The starting design was an 82-residue minibinder modelled against a PLAT domain-containing protein. Every structure and outcome described here was predicted, and none rests on a binding measurement.

Target sequence: MGLIYKNQSSLTLKVLTYTELSGADTCILKYRKPDGTEDRFPLTIEDELEGILRYNVQNGDLDESGWWSFWANITFIDGRTSAGDPERVFINEEGEK

Starting sequence: NEESEEERAERVRRIRARYERRKALHQRVIEEAENAGSGSVPLVLPVGPGLDPERVEEMIRHPENYSPEELRALEENLGPVQ

Modelled complex:
């Protein structure tokens, strides 16, 4: 469905978690690149009750084409941490379908 | 055992209502992103134990296969509808 391109920087990722975010302290989007590199993007809460988070992609963030894995990690004020299973997301090379 | 059949049925009704409402809202976000062009991309990344949609739907469909503790935990993970 919505296509993501390498080096795209006018893009908002909306993370749909299926969980209520009341008491969430830190929300991060963890990822693994095709070359095996792992890092994270910060998430802000768009809809606390419905569990929607977002990240505005910055220049240089999506710097490899291919299959990335993404998963969310949420730490709550009480110290609990919840994480999801990684999901594969394909990032396209510019000019390819 | 520790939960009557009526209490379990009512909990399952609450779970179903919360889950279906959240699912409909998330689907609307996906559809809006598709209709609005390439400005946003939805990523479906369920968080928390037992919140995988396939598992949640199985628990709603066959609550008799799950303990009262499991059903209570699911309800807590879905959160209140305030």
């Amino acid at each position: 469905m919505g296509l993501i391109y390498k080096n795209q920087s006018s893009l908002t990722l909306k993370v749909l978690t299926y969980t209520e975010l009341s008491g969430a302290d830190t929300c991060i989007l963890k990822y693994r690149k095709p070359d095996g590199t792992e890092d994270r993007f910060p998430l802000t809460i768009e809809d606390e009750l419905e569990g929607i988070l977002r990240y505005n992609v910055q220049n240089g963030d999506l710097d490899e084409s291919g299959w990335w894995s993404f998963w969310a990690n949420i730490t709550f004020i009480d110290g609990r941490t919840s994480a999801g299973d990684p999901e594969r997301v394909f990032i396209n090379e510019e000019g390819e379908k | 055992n520790e939960e009557s059949e009526e209490e379990r049925a009512e909990r399952v009704r609450r779970i179903r209502a919360r889950y279906e409402r959240r699912k409909a809202l998330h689907q609307r976000v996906i559809e809006e992103a598709e209709n609005a062009g390439s400005g946003s991309v939805p990523l479906v990344l369920p968080v928390g134990p037992g919140l995988d949609p396939e598992r949640v739907e199985e628990m709603i469909r066959h609550p008799e296969n799950y303990s009262p503790e499991e059903l209570r935990a699911l309800e807590e993970n879905l959160g209140p509808v305030q």

The binder's short strand paired, backbone to backbone, with the target strand running from T12 to L16, and the loop after it continued along target T17. The binder's first helix lay across target L16, Y18, E50 and I52. Below, residues belong to the binder unless marked as the target's. Each mutant was built on the current lead, initially the starting design, and compared with it.

L45Y replaced a leucine that nestled against target V15, F70, W71 and E87. The variant was predicted to bind worse. No reliable pose emerged, perhaps because this largely hydrophobic site could not accommodate a bigger ring with a polar tip.

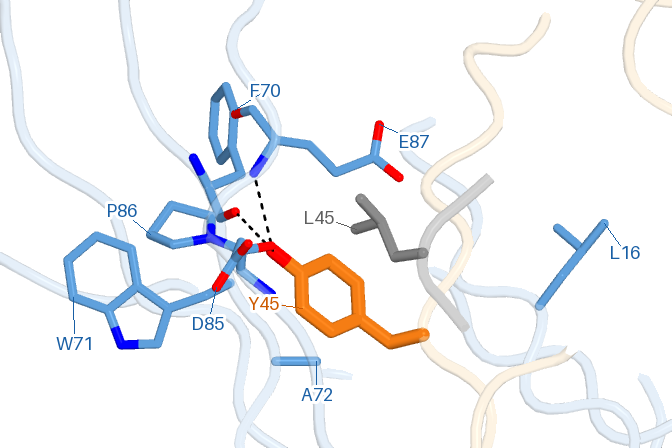
L45Y near target F70, W71 and E87, with the old side chain gray, the new one orange and target residues blue. These views use one predicted model apiece and draw its polar contacts as dashes; a bond that most other predictions lack is treated as absent in the text.

G48K, L51F and L78S came together. G48 had grazed target A83, L51 rested on target T19, and L78 brushed target Y18. The predicted interaction was preserved. F51 settled against target Y18, but V47 lost its backbone bond to target T17 and gained one to target S82, so gains and losses may have cancelled. The lead was unchanged.

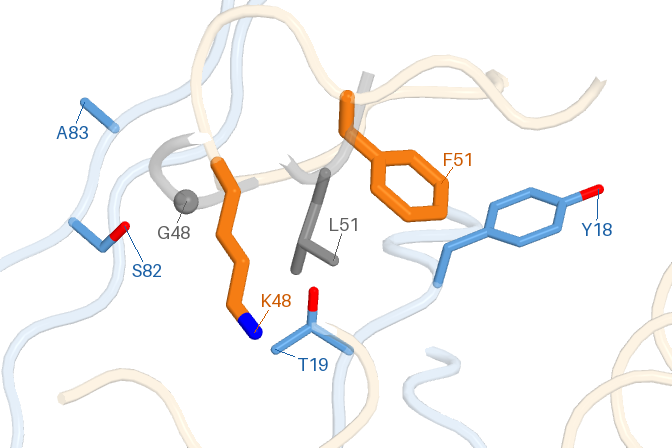
L51F and G48K with target Y18, T19, S82 and A83.

The next mutant combined L51Y, G79M and Q82S. L51 leaned on target T19, G79 skimmed target E20, and Q82 had no lasting contact. With these swaps, the binder was expected to bind much like the current lead, which stayed. Y51 only grazed target Y18 and the other two gained no contacts, suggesting that the extra bulk found little use.

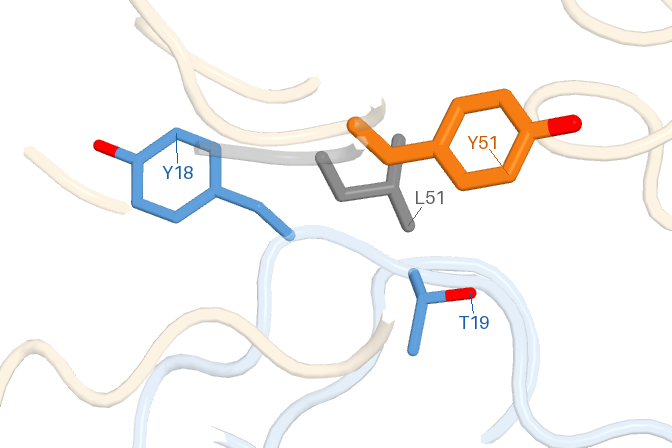
L51Y with target Y18 and T19.

E34D and S40D altered residues lying against target M1 and against target T12 and K14, respectively. The pair was computed to be neutral and was not kept. D40 formed a salt bridge with target K14, while D34 lost the contact with target M1. An exposed charge pair competes with water, which may have limited its value.

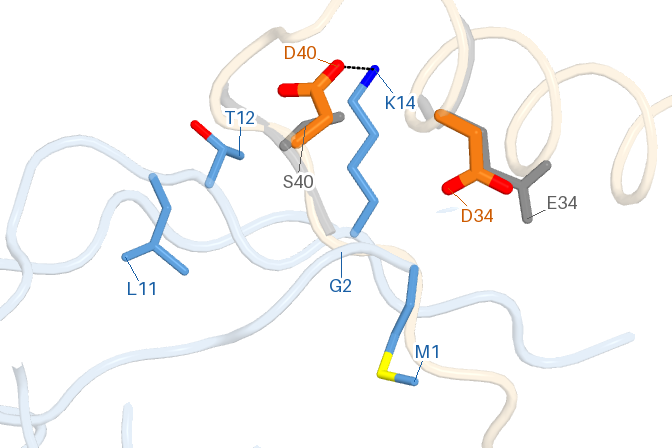
S40D and E34D with target M1, G2, T12 and K14.

L43Q was combined with P80R and Q82K. L43 touched target L13 and V89 from within the paired strand, P80 brushed target E20 and L49, and Q82 had no stable partner. The mutations appeared to impair predicted binding. No dependable pose was found. A polar amide among hydrophobic neighbours was a plausible cause, though L43Q was not tested alone.

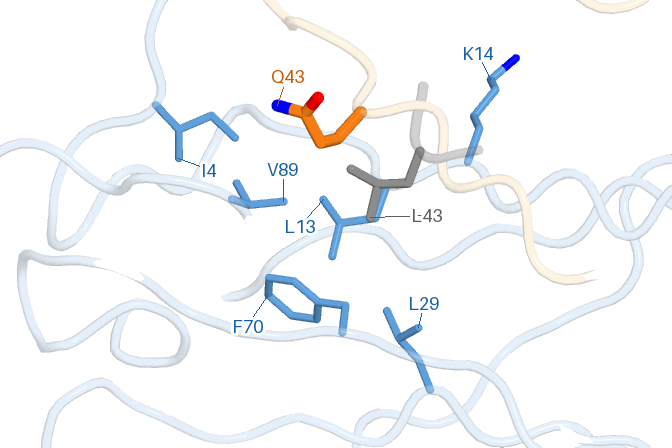
L43Q with target I4, L13, F70 and V89.

V47P changed a valine that made a backbone hydrogen bond with target T17 and fitted against target A72, I74, S82 and A83. This variant was predicted to bind worse, and it could not be placed with confidence. Proline lacks a backbone NH and restricts the chain, either of which could have disrupted the pairing.

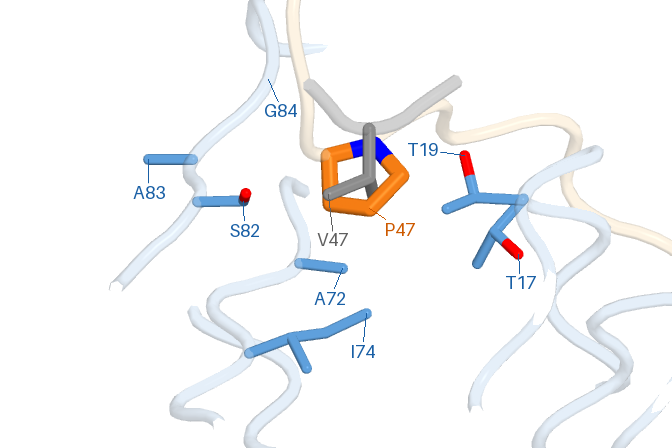
V47P with target T17, A72, I74, S82 and A83.

L51M exchanged the leucine resting on target T19. The predicted interaction was greatly strengthened, and this mutant became the current lead. M51 touched target Y18 and T19 only lightly, while V47 gained a backbone hydrogen bond to target T19. The flexible, unbranched methionine may have let the loop settle, but the contacts hardly explained so large a gain.

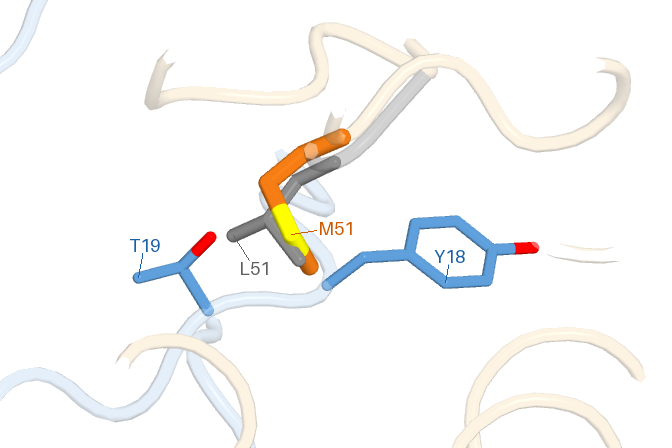
L51M with target Y18 and T19.

V41S replaced a strand residue that sat against target I4 and L11 and paired with the backbone of target T12 and K14. The swap gave a weaker predicted binder. S41 kept the backbone bonds and the contact with target I4 but lost target L11, suggesting that hydrophobic cover mattered in addition to strand pairing.

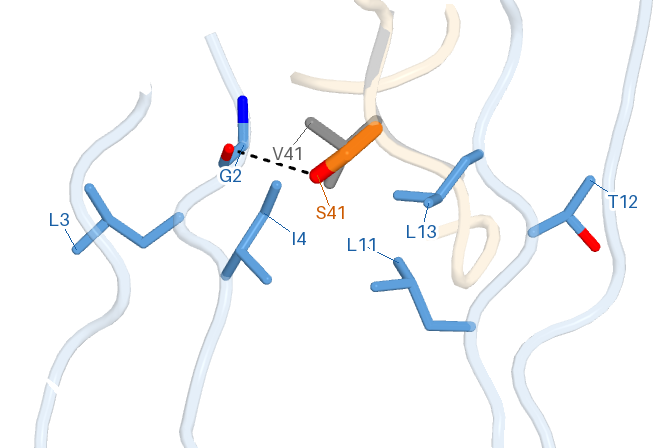
V41S with target I4, L11, T12 and L13.

R22P, G48E and L78I followed. R22 formed a salt bridge with target E50 and hydrogen bonds to the backbone of target Y18 and L49. G48 skimmed target S82 and A83, and L78 skimmed target Y18 and E20. The set was a large downgrade to predicted binding. E48 bonded to target S82, but P22 made only faint contact and V47 lost its bonds to target T17 and T19. Proline may have distorted the helix, though the other mutations could have contributed.

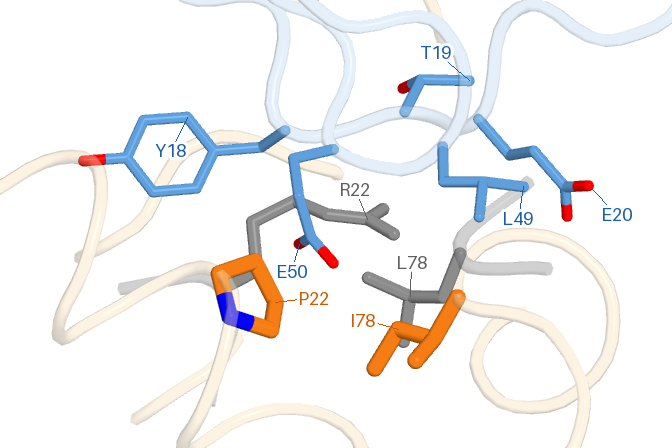
R22P and L78I with target Y18, T19, E20, L49 and E50.

E34R and P42T were paired with V41S. E34 had brushed target M1, P42 grazed target K14 and L16, and V41 covered target I4 and L11. The combination appeared to impair predicted binding severely. The strand slipped by two residues, so that S41 paired with target S10 and T12, and R22 lost its hydrogen bonds to the target backbone. V41S alone had kept the register, so the added mutations probably contributed to the slip.

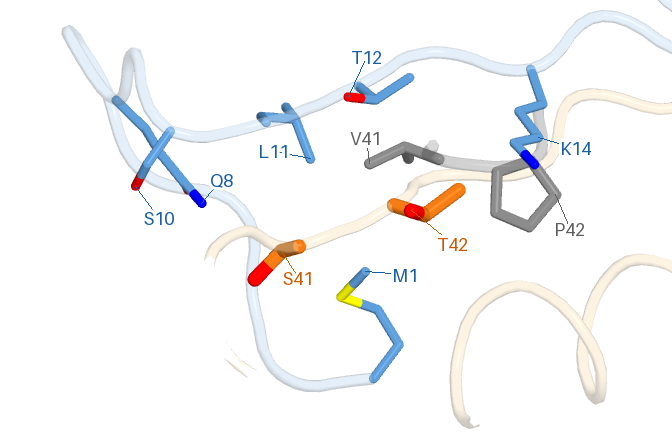
V41S and P42T with target S10, L11, T12 and K14, the old binder laid onto the new pose.

S40A, L45T and L78A shrank three side chains. S40 and L78 made only glancing contacts, whereas L45 occupied the site at target V15, F70, W71 and E87. The variant was predicted to bind far worse. T45 bonded to the backbone of target A72 and D85 but no longer reached target V15, F70 or E87. Together with L45Y, this suggested a preference for a medium-sized hydrophobe.

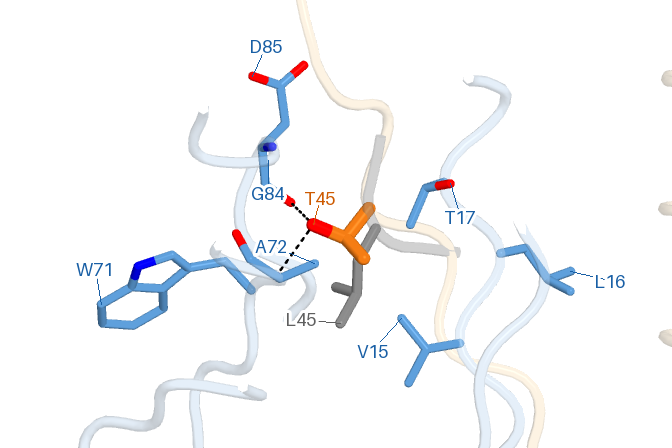
L45T with target V15, W71, A72 and D85.

V41G and L43R changed two strand residues, the first lying against target I4 and L11 and the second against target L13, F70 and V89. The modelled interaction was greatly weakened. The strand slid again, with R43 taking over the former place of V41 and bonding to the backbone of target G2 and L3. The two hydrophobic side chains had probably helped fix the register.

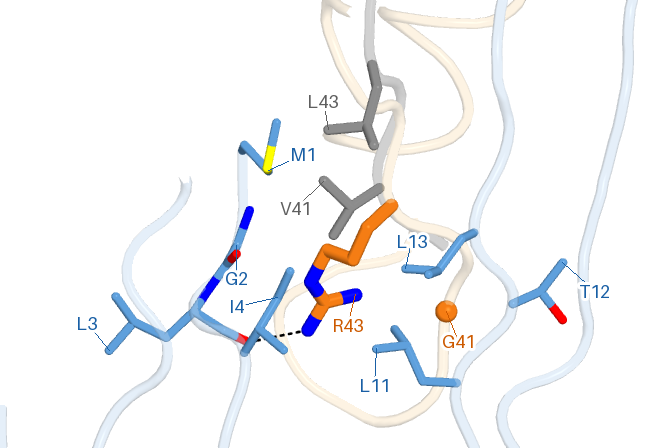
L43R and V41G with target G2, L3, I4 and L11, the old binder laid onto the new pose.

V29I, P46Y and L78R enlarged three lightly engaged residues. V29 grazed target K14, L16 and I52, P46 grazed target L16, T17, G84 and D85, and L78 grazed target Y18 and E20. These swaps produced a much weaker predicted binder. I29 gained contact with target L16 and Y46 with target Y18, but the backbone bonds from V47 to target T19 and from N77 to target E20 disappeared. Losing the proline may have loosened the loop, although no mutant isolated it.

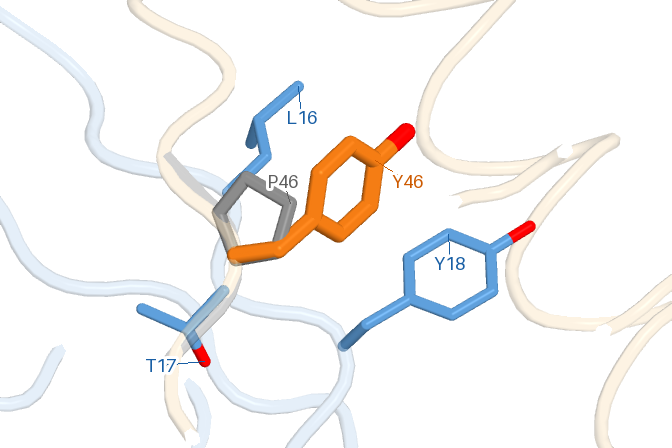
P46Y with target L16, T17 and Y18.

S40Q came with V47Y. S40 lightly touched target L11, T12 and K14, while V47 bonded to target T17 and T19 and fitted against target I74, S82 and A83. The pair was a large downgrade to predicted binding, leaving no credible pose. Tyrosine was probably too big for the valine's niche, though S40Q could not be ruled out.

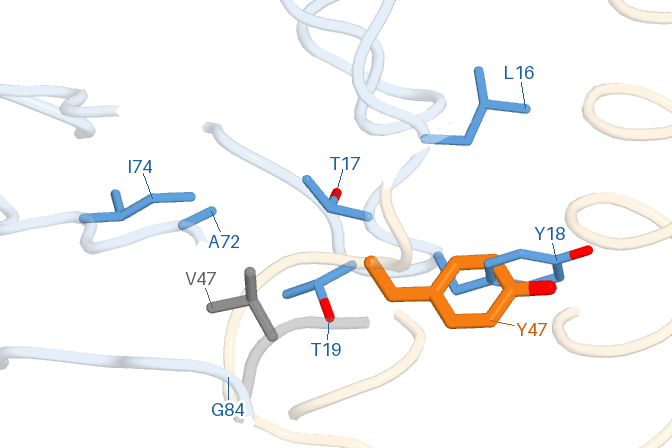
V47Y with target T17, T19, A72 and I74, the variant laid onto the earlier design's pose.

L25K and S40V replaced a helix leucine lying against target E50 and the lightly engaged strand serine. They appeared to improve predicted binding, and both entered the current lead. K25 formed a salt bridge with target D47 while touching target E50 and I52, and V40 rested against target K14. Lysine plausibly suited the acidic patch, and valine favors strands, but their shares could not be separated.

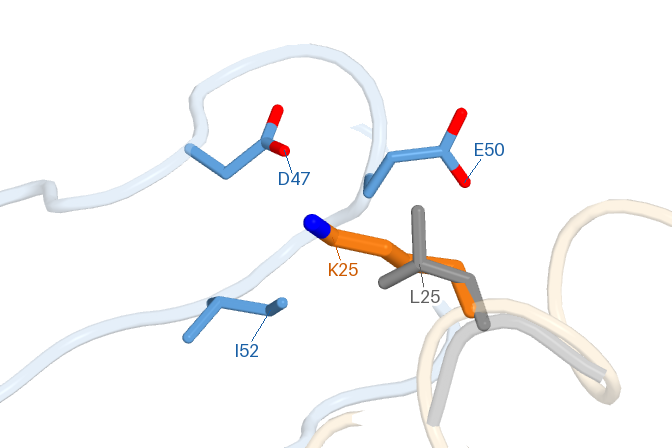
L25K with target D47, E50 and I52.

A17I, P42A and N77A were made together. A17 had no persistent target contact, P42 brushed target K14 and L16, and N77 made a backbone bond with target E20. The variant was predicted to bind better and became the current lead. A77 kept that bond, I17 stayed clear of the target, and L43 lost contact with target L13. The contacts did not explain the gain.

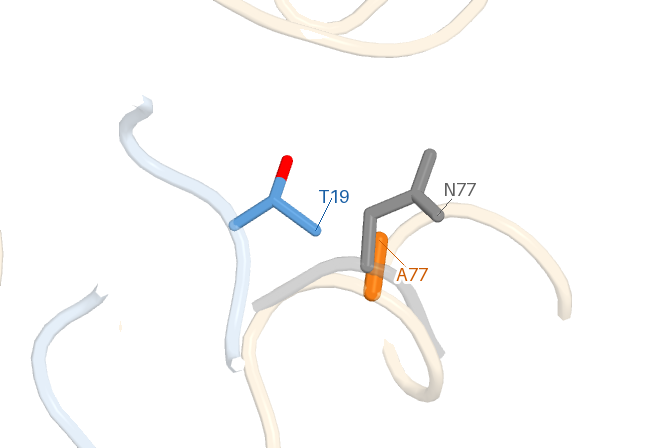
N77A with target T19.

I30L, V40S, A42Y and G79Y formed the next mutant. I30 lay against target L16 and V40 against target K14, while A42 skimmed target M1, K14 and L16 and G79 skimmed target E20. The predicted interaction was sharply weakened. Y42 pressed against target K14 and L16, but S40 made only faint contact, V29 left target L16, and V47 lost its bond to target T19. Crowding by the ring or loss of the valine may have been responsible.

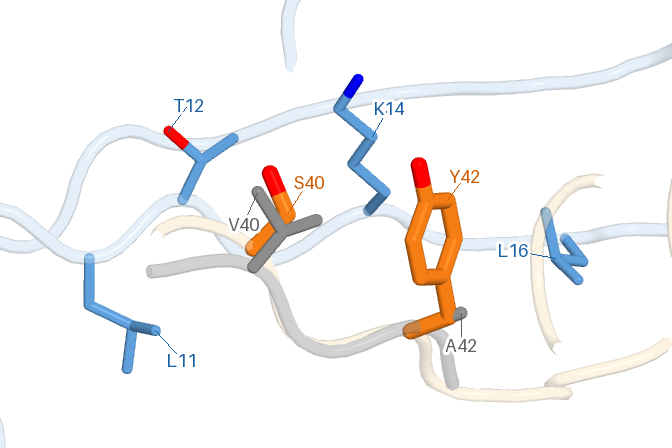
A42Y and V40S with target L11, T12, K14 and L16.

R22M was combined with A36G, D52S and L74V. Only R22 had steady target contacts, including its salt bridge with target E50 and bonds to the backbone of target Y18 and L49. The swaps yielded a stronger predicted binder and were kept. M22 lay against target Y18, T19 and E50, while R18 picked up a bond to the backbone of target L49. Arginine thus seemed dispensable at position 22 when the helix stayed intact and neighbours supplied polar contacts, though the gain belonged to all four mutations.

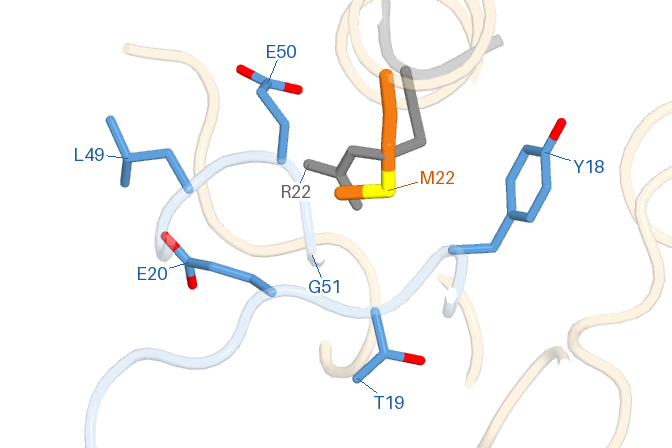
R22M with target Y18, T19, L49 and E50.

That mutant was the best design overall, with a confidently modelled interface and much better predicted binding than the start. It carried A17I, R22M, L25K, A36G, S40V, P42A, L51M, D52S, L74V and N77A.

Final sequence: NEESEEERAERVRRIRIRYERMKAKHQRVIEEAENGGSGVVALVLPVGPGMSPERVEEMIRHPENYSPEELRAVEEALGPVQ

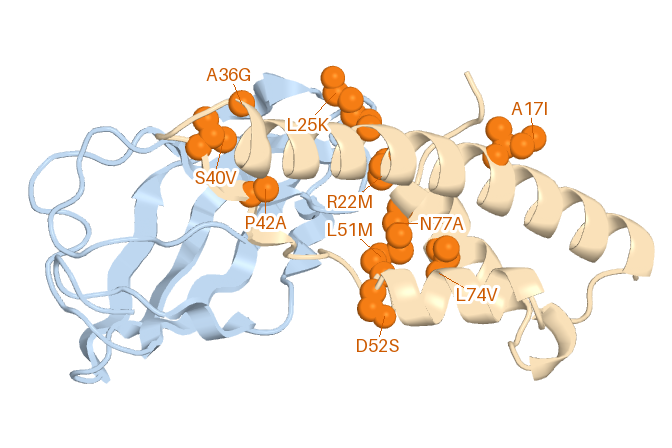
The final complex, with the target pale blue, the binder pale orange and side chains that differ from the start as orange spheres.

The predictions favored a binder that paired in register with target T12 to T17, carrying small or medium hydrophobic side chains at alternating positions: V41 against target I4 and L11, L43 within the paired strand, L45 against target V15, F70 and W71, and V47 against target A72 and I74. Methionine at 51 gave the clearest single gain, accompanied by a backbone bond from V47 to target T19. On the helix, the best design placed basic R18, R21 and K25 by target D47 and E50, with Y19, M22, H26, V29 and I30 covering the surface around target L16 and Y18. Valine at 40 also looked useful, though it was never isolated.

The predictions argued against serine at 41, tyrosine at 45 and proline at 47. With less certainty, they also disfavored polar residues at 43 or 45, tyrosine at 42, 46 or 47, and proline at 22. New side-chain contacts generally did not compensate for a slipped strand or lost backbone bonds.